# Reading an interface change by change: a minibinder on a dehydroquinate synthase domain

The target is the C-terminal domain of a 3-dehydroquinate synthase from a Deltaproteobacteria bacterium, an enzyme of the shikimate pathway. The binder is a 94-residue minibinder.

Target sequence: MGCETKALIVSEDELDRGKRALVNLGHTFAHAFETHAGFGLFPHGLAVAVGLIAACDLSARIRVCEEGLAVRVRRHILDAGMPTDLGNLSGETHWDKEAIYSSMLHDKKTVNGQINFVLMREIGEPFVCSEVPQQLVFETLEKLGAV

Starting binder sequence: SPPNFRPAPNFSFLSPEARARVEKTVRKARRRLEKDPDVASVTVLALESDDGLPAAALTARDADGNAILALVIEFDENGDPEDIFFFDFRPPPQ

Backbone model:
């Protein structure tokens, strides 16, 4: 348990910084969900909400952040009135984990055939991780309701 | 087990000094969110943990009622911000 949460003073600079730091988290997941289900089936922001939860869960699974942080993020997204799993994102979509993963691999933003995830160590500490085992991505997707 | 926050009607469970600090921070945060041109409204939810610690959840919505930003501030017992979670649900700029 090496994560320590630092107090942040709300300011114009801190708000803008925090906003930018979080906007890219979970993009790989969100885009894959939209691609799999069909673009336009649901608002983009709903996919981003579930994608953020996915990225935080994966970060905890690869042990780069505390599991408690991922749980807090999910709770706060829920309290904001956003979906927190794939069924709530689209109940009419068959969420096939292998198909979702395949769309991540064929995304034209992948480099050298590797999926680049934006993951999180602590609040405001995103990083790019390209060597995430497929099995752990499947576990995250399954937790969100993929089969 | 995650921290257990529950809705509170306001921050009256805090000492007057801590309440003043929390409310000042919440007003600043609300004004910052309201400066965003896509924001039509901001709602504030006061939260209290099982240990009596405060948090504030601010949700900004567009003219259609869609949540586009969320800002959650968890405070310490003195009413000073400890963790800030900022969510932007809009597409990133190109």
């Amino acid at each position: 348990m090496g994560c320590e949460t630092k107090a942040l003073i709300v300011s114009e600079d801190e708000l803008d910084r925090g906003k930018r730091a979080l906007v890219n988290l979970g993009h790989t997941f969100a885009h894959a969900f939209e691609t799999h289900a069909g673009f336009g089936l649901f608002p983009h922001g709903l996919a981003v909400a579930v994608g953020l939860i996915a990225a935080c869960d994966l970060s905890a699974r690869i042990r780069v952040c505390e599991e408690g942080l991922a749980v807090r993020v999910r709770r706060h997204i829920l309290d904001a009135g956003m979906p927190t799993d794939l069924g709530n994102l689209s109940g009419e979509t068959h969420w096939d984990k292998e198909a979702i993963y395949s769309s991540m691999l064929h995304d034209k933003k992948t480099v050298n055939g590797q999926i680049n995830f934006v993951l999180m160590r602590e609040i405001g500490e995103p990083f790019v991780c390209s060597e995430v085992p497929q099995q752990l991505v499947f576990e995250t997707l399954e937790k969100l309701g993929a089969v | 087990s995650p921290p257990n926050f529950r809705p509170a009607p306001n921050f009256s469970f805090l000492s007057p000094e801590a309440r003043a600090r929390v409310e000042k921070t919440v007003r600043k945060a609300r004004r910052r969110l309201e400066k965003d041109p896509d924001v039509a409204s901001v709602t504030v939810l006061a939260l209290e943990s099982d240990d009596g610690l405060p948090a504030a959840a601010l949700t900004a919505r567009d003219a259609d009622g869609n949540a586009i930003l969320a800002l959650v501030i968890e405070f310490d017992e003195n009413g000073d911000p400890e963790d800030i979670f900022f969510f932007d649900f809009r597409p990133p700029p190109q």

## The target site and the starting interface

Most of the site is helical. One stretch of the target, from Lys6 to Val23, mixes greasy residues (Ile9, Val10, Leu15, Leu22) with charged ones (Glu12, Asp16, Lys19). Another, from Leu69 to Ala80, offers Arg72, Val73, Arg75, His76, Ile77 and Asp79. Gly45, Ala49, Leu52 and Met82 line a further hydrophobic patch.

The starting binder met this surface mainly with strand 4, where Phe85, Phe86, Phe87 and the nearby loop residue Phe89 formed an aromatic row. Around them, binder Asp83 and Glu74 paired with target Arg72, and helix 1 placed Arg32 and Lys35 near target Asp16 and Glu12. Every structure and every verdict on binding below is a model's prediction, computed from the modelled interface; nothing was measured.

Each trial altered the working design, meaning the best design so far, and was compared with it.

## The two faces of the binder's sheet

Trial 1 was Phe85Ile, in the middle of strand 4. Phe85 lay against target Leu69, Arg72, Val73, His76 and Ile123. Following Phe85Ile, the binder–target complex was predicted to show severely impaired binding, and the working design stayed as it was. The model could not place the variant with confidence, so its new contacts cannot be read. Isoleucine is smaller and has no aromatic ring, and it probably filled this broad pocket less well.

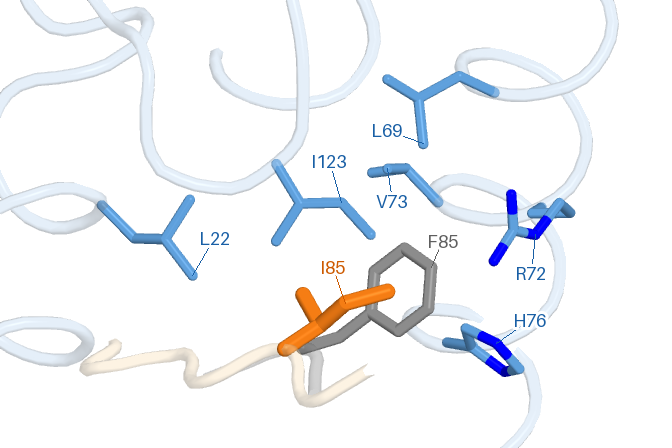
Phe85Ile laid onto the earlier design's pose, with the old side chain in gray, the new one in orange, and target residues including Arg72, Val73, His76 and Ile123 in blue. These views use one predicted model apiece and draw its polar contacts as dashes; the description keeps to bonds found in a majority of the models.

Trial 2 was Leu47Arg, on strand 1, where the leucine had no steady contact with the target. Leu47Arg was predicted to strengthen binding to the target by a large margin, and it was carried forward. Arg47 formed a salt bridge with target Asp79 and a hydrogen bond to His76, while also lying close to the like-charged Arg75. The binder shifted on the surface, and its Asp50 now paired with Arg75. The likely benefit is opposite charge: an arginine facing an aspartate where there had been no contact.

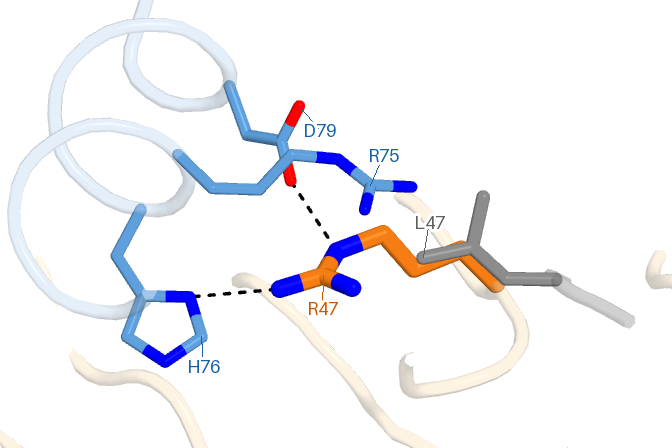
Leu47Arg beside target Arg75, His76 and Asp79.

Trial 3 was Val72Phe/Phe87Tyr. Val72, on strand 3, touched target His76; Phe87, on strand 4, lay against Val73, His76 and Ile77. Annotation for Val72Phe/Phe87Tyr: predicted affinity-enhancing, a plain gain, and both mutations joined the working design. Phe72 reached Asp79 as well as His76. Tyr87 kept His76 and Ile77, lost Val73, and gained a hydrogen bond to His76. A larger ring at 72 and a hydroxyl at 87 both plausibly suit the surface around His76, but the pair was tested together and the credit cannot be divided.

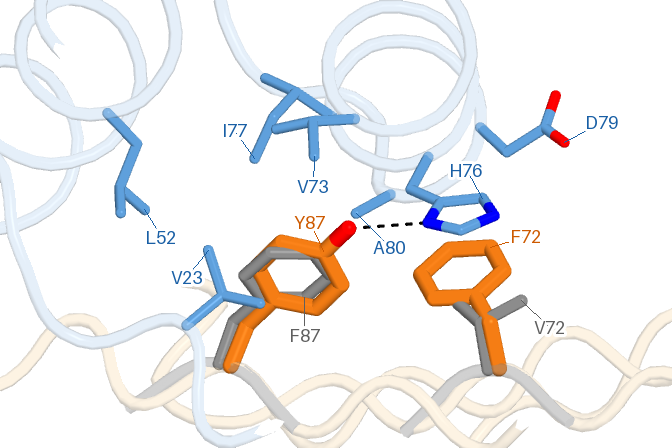
Val72Phe and Phe87Tyr near target Val73, His76, Ile77 and Asp79.

## Phe86, strand 2 and helix 1

Trial 4 was Phe86Tyr/Pro92Ser. In the working design Phe86 made only light contact with target Ile9 and Leu22, and Pro92, in the C-terminal loop, rested on His27. Given Phe86Tyr/Pro92Ser, the variant was expected to about equal the running best in binding the target, so the working design did not change. Tyr86 still grazed Leu22, and Ser92 had no steady contact. Phe86 was loosely engaged to begin with, which may be why an added hydroxyl mattered so little.

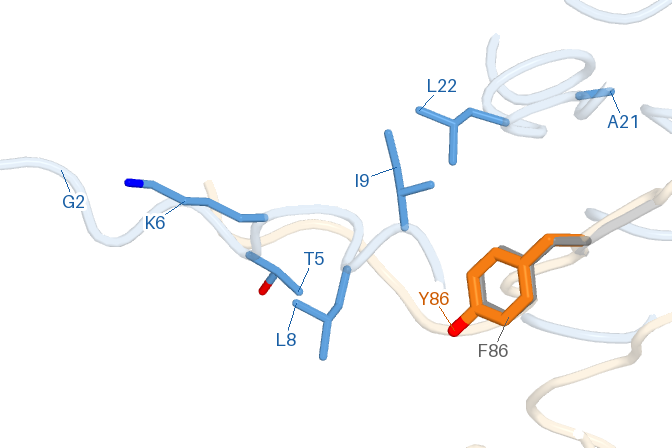
Phe86Tyr near target Lys6, Ile9, Ala21 and Leu22.

Trial 5 was Thr59Pro/Ala70Ile. Thr59, on strand 2, sat against target Ala80, and Ala70, on strand 3, only just met the same residue. Following Thr59Pro/Ala70Ile, the complex was predicted to show greatly impaired binding, and neither mutation was kept. Ile70 did gain contact with Ala80 and Met82, but the binder moved, and Tyr87 lost Ile77 while Phe89 lost Gly45. Proline has no backbone N–H to offer a neighbouring strand, so it may have disturbed the sheet, though this trial cannot separate it from the bulkier isoleucine.

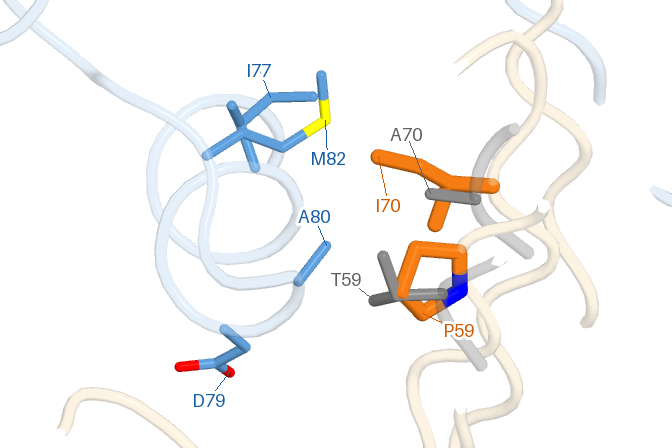
Thr59Pro and Ala70Ile near target Asp79, Ala80 and Met82.

Trial 6 was Tyr87Glu. Tyr87 held target His76 through both a hydrogen bond and packing, and also covered Ile77. Tyr87Glu was predicted to weaken binding to the target severely, and the tyrosine stayed. Glu87 lay against Leu52 instead, its contacts with His76 and Ile77 gone, and the binder shifted. A charged, non-aromatic side chain is probably a poor substitute for a ring on this partly hydrophobic surface.

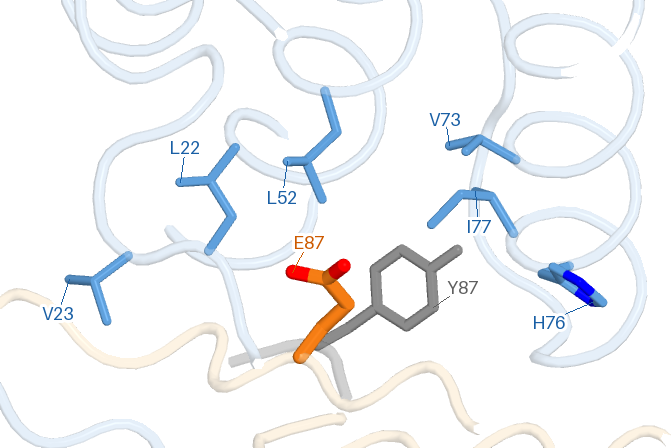
Tyr87Glu among target Leu52, Val73, His76 and Ile77.

Trial 7 was Arg32Lys/Arg61Trp. Arg32, on helix 1, lay against target Glu12, while Arg61, on strand 2, was at the margin near Ala80. Annotation for Arg32Lys/Arg61Trp: predicted strongly affinity-reducing, so both arginines remained. Lys32 rested on Leu15 rather than Glu12, and Trp61 stayed at the margin. The binder shifted and Thr59 lost Ala80, yet Tyr87 gained Val73 and Glu74 gained a hydrogen bond to His76. These contacts do not explain so large a drop, and neither mutation can be singled out.

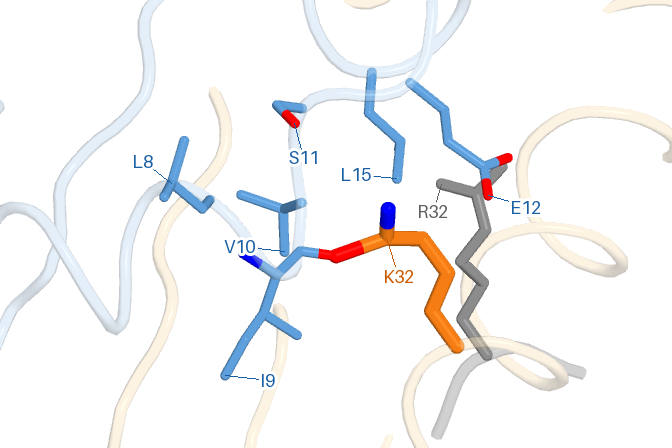
Arg32Lys beside target Glu12 and Leu15.

## Around His76, strand 1 and the Phe89 loop

Trial 8 was Phe72Asn/Tyr87Phe. Phe72 covered target His76 and Asp79, and Tyr87 packed against His76 and Ile77 and hydrogen-bonded to His76. Given Phe72Asn/Tyr87Phe, the variant was expected to fall short of the running best in binding the target, and the working design was retained. Asn72 kept His76, now with a hydrogen bond, but lost Asp79. Phe87 regained Val73 and gave up its hydrogen bond. The smaller asparagine and the missing hydroxyl are both plausible causes, and the trial does not tell them apart.

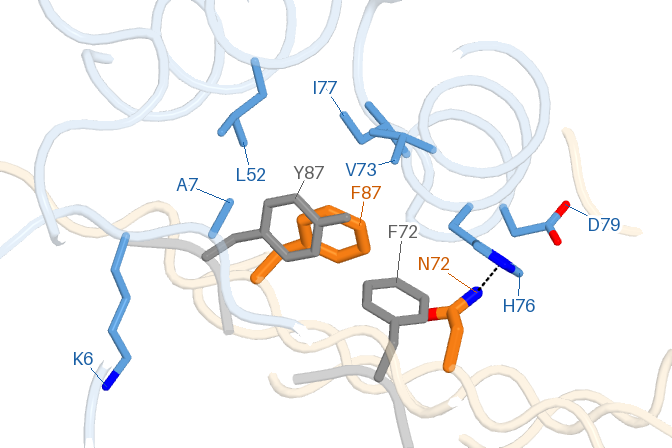
Phe72Asn and Tyr87Phe near target Val73, His76, Ile77 and Asp79.

Trial 9 was Leu45Ile, on strand 1, where the leucine made only slight contact with target Asp79. Following Leu45Ile, the complex was predicted to show essentially unchanged binding, and Leu45 stayed. Ile45 had no steady contact. One hydrophobic side chain replaced another of the same size at a place where little was at stake.

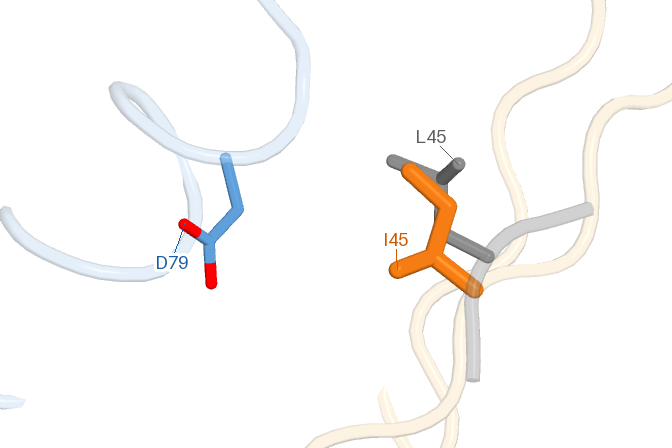
Leu45Ile near target Asp79.

Trial 10 was Phe89Leu/Pro93Val. Phe89, in the loop after strand 4, filled a pocket of target Gly45, Ala49, Leu52, Ile77 and Met82; Pro93 touched nothing steadily. Phe89Leu/Pro93Val was predicted to weaken binding to the target severely, and neither mutation was kept. Leu89 held Gly45 and Met82 and added Val48, with a backbone-to-backbone hydrogen bond to Gly45, but it lost Ala49, Leu52 and Ile77. The binder shifted, and Tyr87 lost its hydrogen bond to His76. Leucine's smaller, non-aromatic side chain probably filled the pocket less fully, although Pro93Val was not tested apart from it.

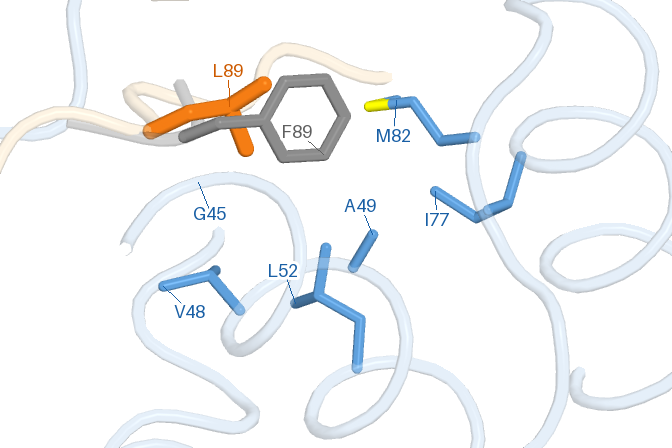
Phe89Leu in the pocket of target Gly45, Ala49, Leu52, Ile77 and Met82.

Trial 11 was Arg47Met/Phe86Asn. Arg47 carried the salt bridge to target Asp79, and Phe86 lightly met Ile9 and Leu22. Annotation for Arg47Met/Phe86Asn: predicted affinity-reducing, and the working design kept both original residues. Met47 only brushed Asp79, and Asn86 made slight contact with Arg20, Ala21 and Leu22. The binder shifted, and Asp50 lost its salt bridge with Arg75. Methionine carries no charge to answer Asp79, a likely part of the loss, but the share due to Asn86 is unknown.

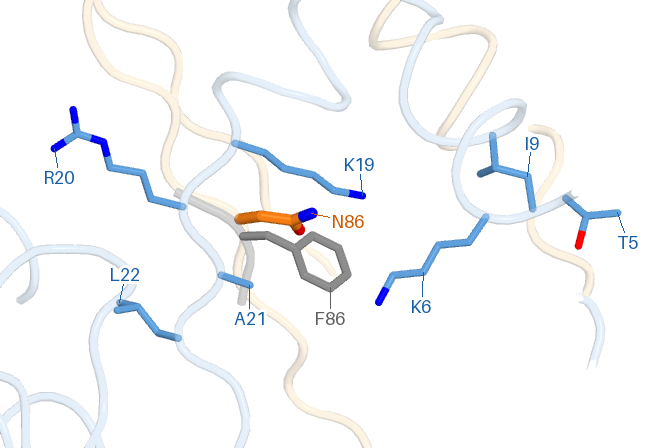
Phe86Asn near target Ile9, Arg20, Ala21 and Leu22.

## The Met82 side and the Asp83 end of strand 4

Trial 12 was Leu45Lys/Ala67Val. Leu45 scarcely met target Asp79, and Ala67, in the loop before strand 3, sat against Met82. Given Leu45Lys/Ala67Val, the variant was expected to surpass the running best in binding the target by a plain margin, and both mutations were carried forward. Lys45 had no steady contact, while Val67 stayed on Met82. Elsewhere Asp83 gained Ile123, and Tyr87 exchanged Ile77 for Val73. Valine offers Met82 more hydrophobic surface than alanine, which may have helped, but the contribution of Lys45 is unresolved.

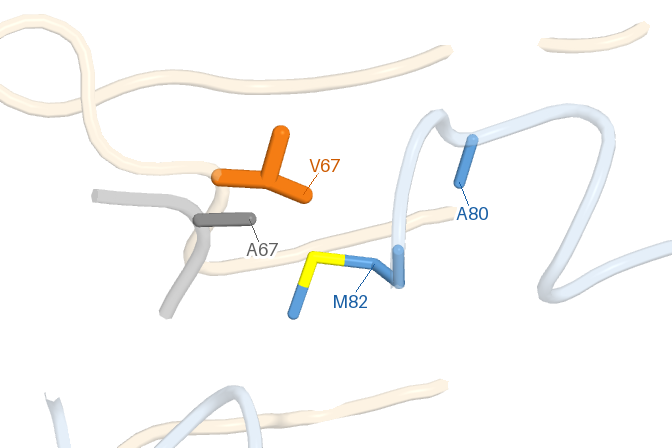
Ala67Val beside target Ala80 and Met82.

Trial 13 was Asp83Glu/Ile84Val, on strand 4. Asp83 paired with target Arg72 and touched Ile123; Ile84 lay against Ile9 and Val10. Following Asp83Glu/Ile84Val, the complex was predicted to show about the same binding, and the working design stood. Glu83 kept the salt bridge but lost Ile123. Val84 gave up its steady packing and formed a backbone-to-backbone hydrogen bond with Lys19. Retaining the negative charge opposite Arg72 is the likeliest reason so little changed.

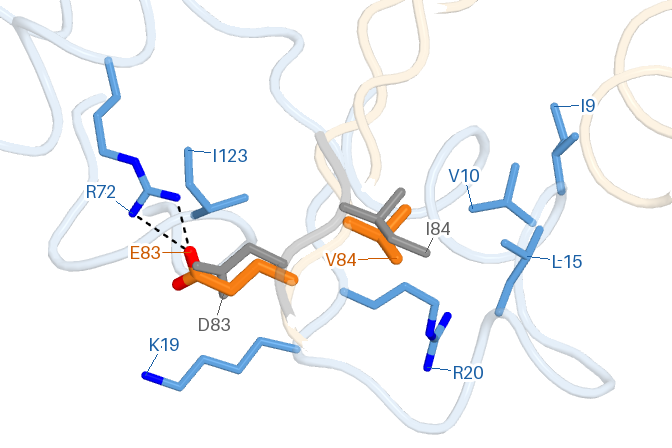
Asp83Glu and Ile84Val near target Ile9, Val10, Lys19, Arg72 and Ile123.

Trial 14 was Glu82Gly/Asp83Val. Glu82 came only marginally near target Lys6, while Asp83 held Arg72 and Ile123. Glu82Gly/Asp83Val was predicted to weaken binding to the target, and neither mutation was kept. Gly82 made no steady contact, Val83 only skimmed Arg72, and the binder shifted, with Phe72 losing Asp79. An uncharged valine cannot form a salt bridge with Arg72, which probably contributed, though Glu82 changed at the same time.

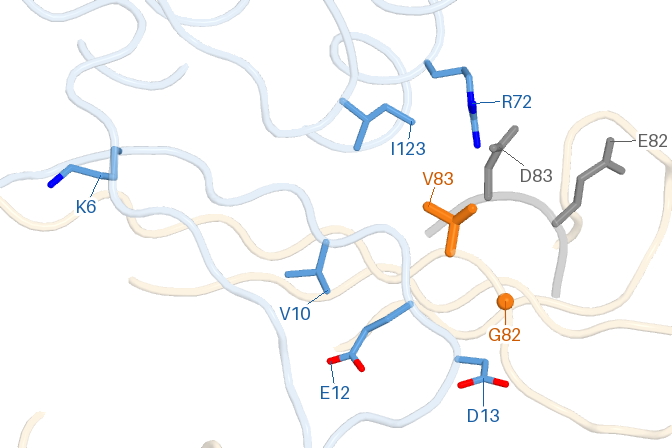
Glu82Gly and Asp83Val near target Lys6, Arg72 and Ile123.

Trial 15 was Asp64Asn/Asp83Glu. Asp64, in a loop, had no steady contact, and Asp83 again held target Arg72 and Ile123. Annotation for Asp64Asn/Asp83Glu: predicted affinity-neutral, or nearly so, and the working design was left alone. Asn64 also stayed free of the target. Glu83 kept Arg72 and lost Ile123, again suggesting that the charge matters more than the exact length of the side chain.

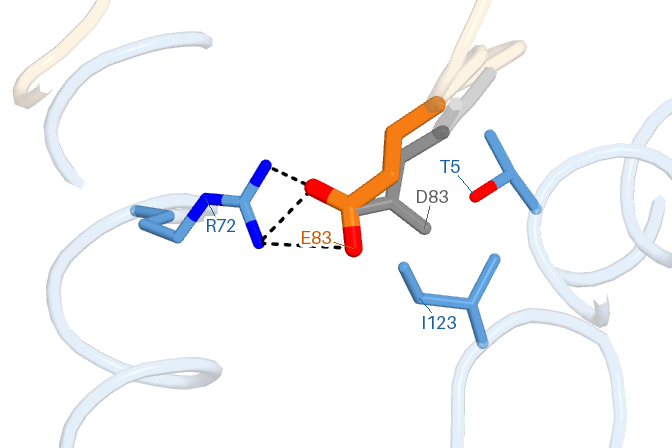
Asp83Glu near target Arg72 and Ile123.

## The finished interface

The best design overall was the one reached in trial 12, carrying Leu45Lys, Leu47Arg, Ala67Val, Val72Phe and Phe87Tyr. It was predicted to bind far better than the starting binder.

Final binder sequence: SPPNFRPAPNFSFLSPEARARVEKTVRKARRRLEKDPDVASVTVKARESDDGLPAAALTARDADGNVILALFIEFDENGDPEDIFFYDFRPPPQ

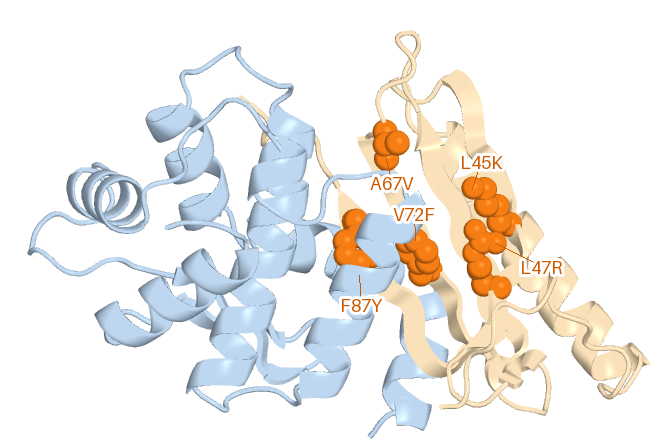
The whole final complex, with the target in pale blue, the binder in pale orange, and the side chains that differ from the start as orange spheres.

## What this target wants from a binder

The predictions favor an aromatic core on strand 4 and the loop after it. Position 85 wants phenylalanine, set among Leu69, Arg72, His76 and Ile123 of the target; isoleucine alone cost a great deal there. Position 89 also appears to want phenylalanine, in the pocket around Gly45, Leu52 and Met82, though leucine was tried only alongside a second change. Position 87 wants a ring against His76, and glutamate should be avoided. Tyrosine looks preferable to phenylalanine, but both comparisons included a change at 72, where phenylalanine itself seems to suit His76 and Asp79.

Around that core, charge should be matched. A positive side chain at 47 suits Asp79, and arginine's arrival there was a large predicted gain on its own. A negative one at 83 suits Arg72: glutamate served about as well as aspartate, whereas valine came with a loss. Arg32 is best left in place, with the caution that its replacement was never tested alone.

Other positions are more forgiving. Tyrosine was tolerated at 86 and isoleucine at 45, while valine at 67 and lysine at 45 are supported only as a pair. Proline in strand 2 is best avoided, on suggestive rather than isolated evidence.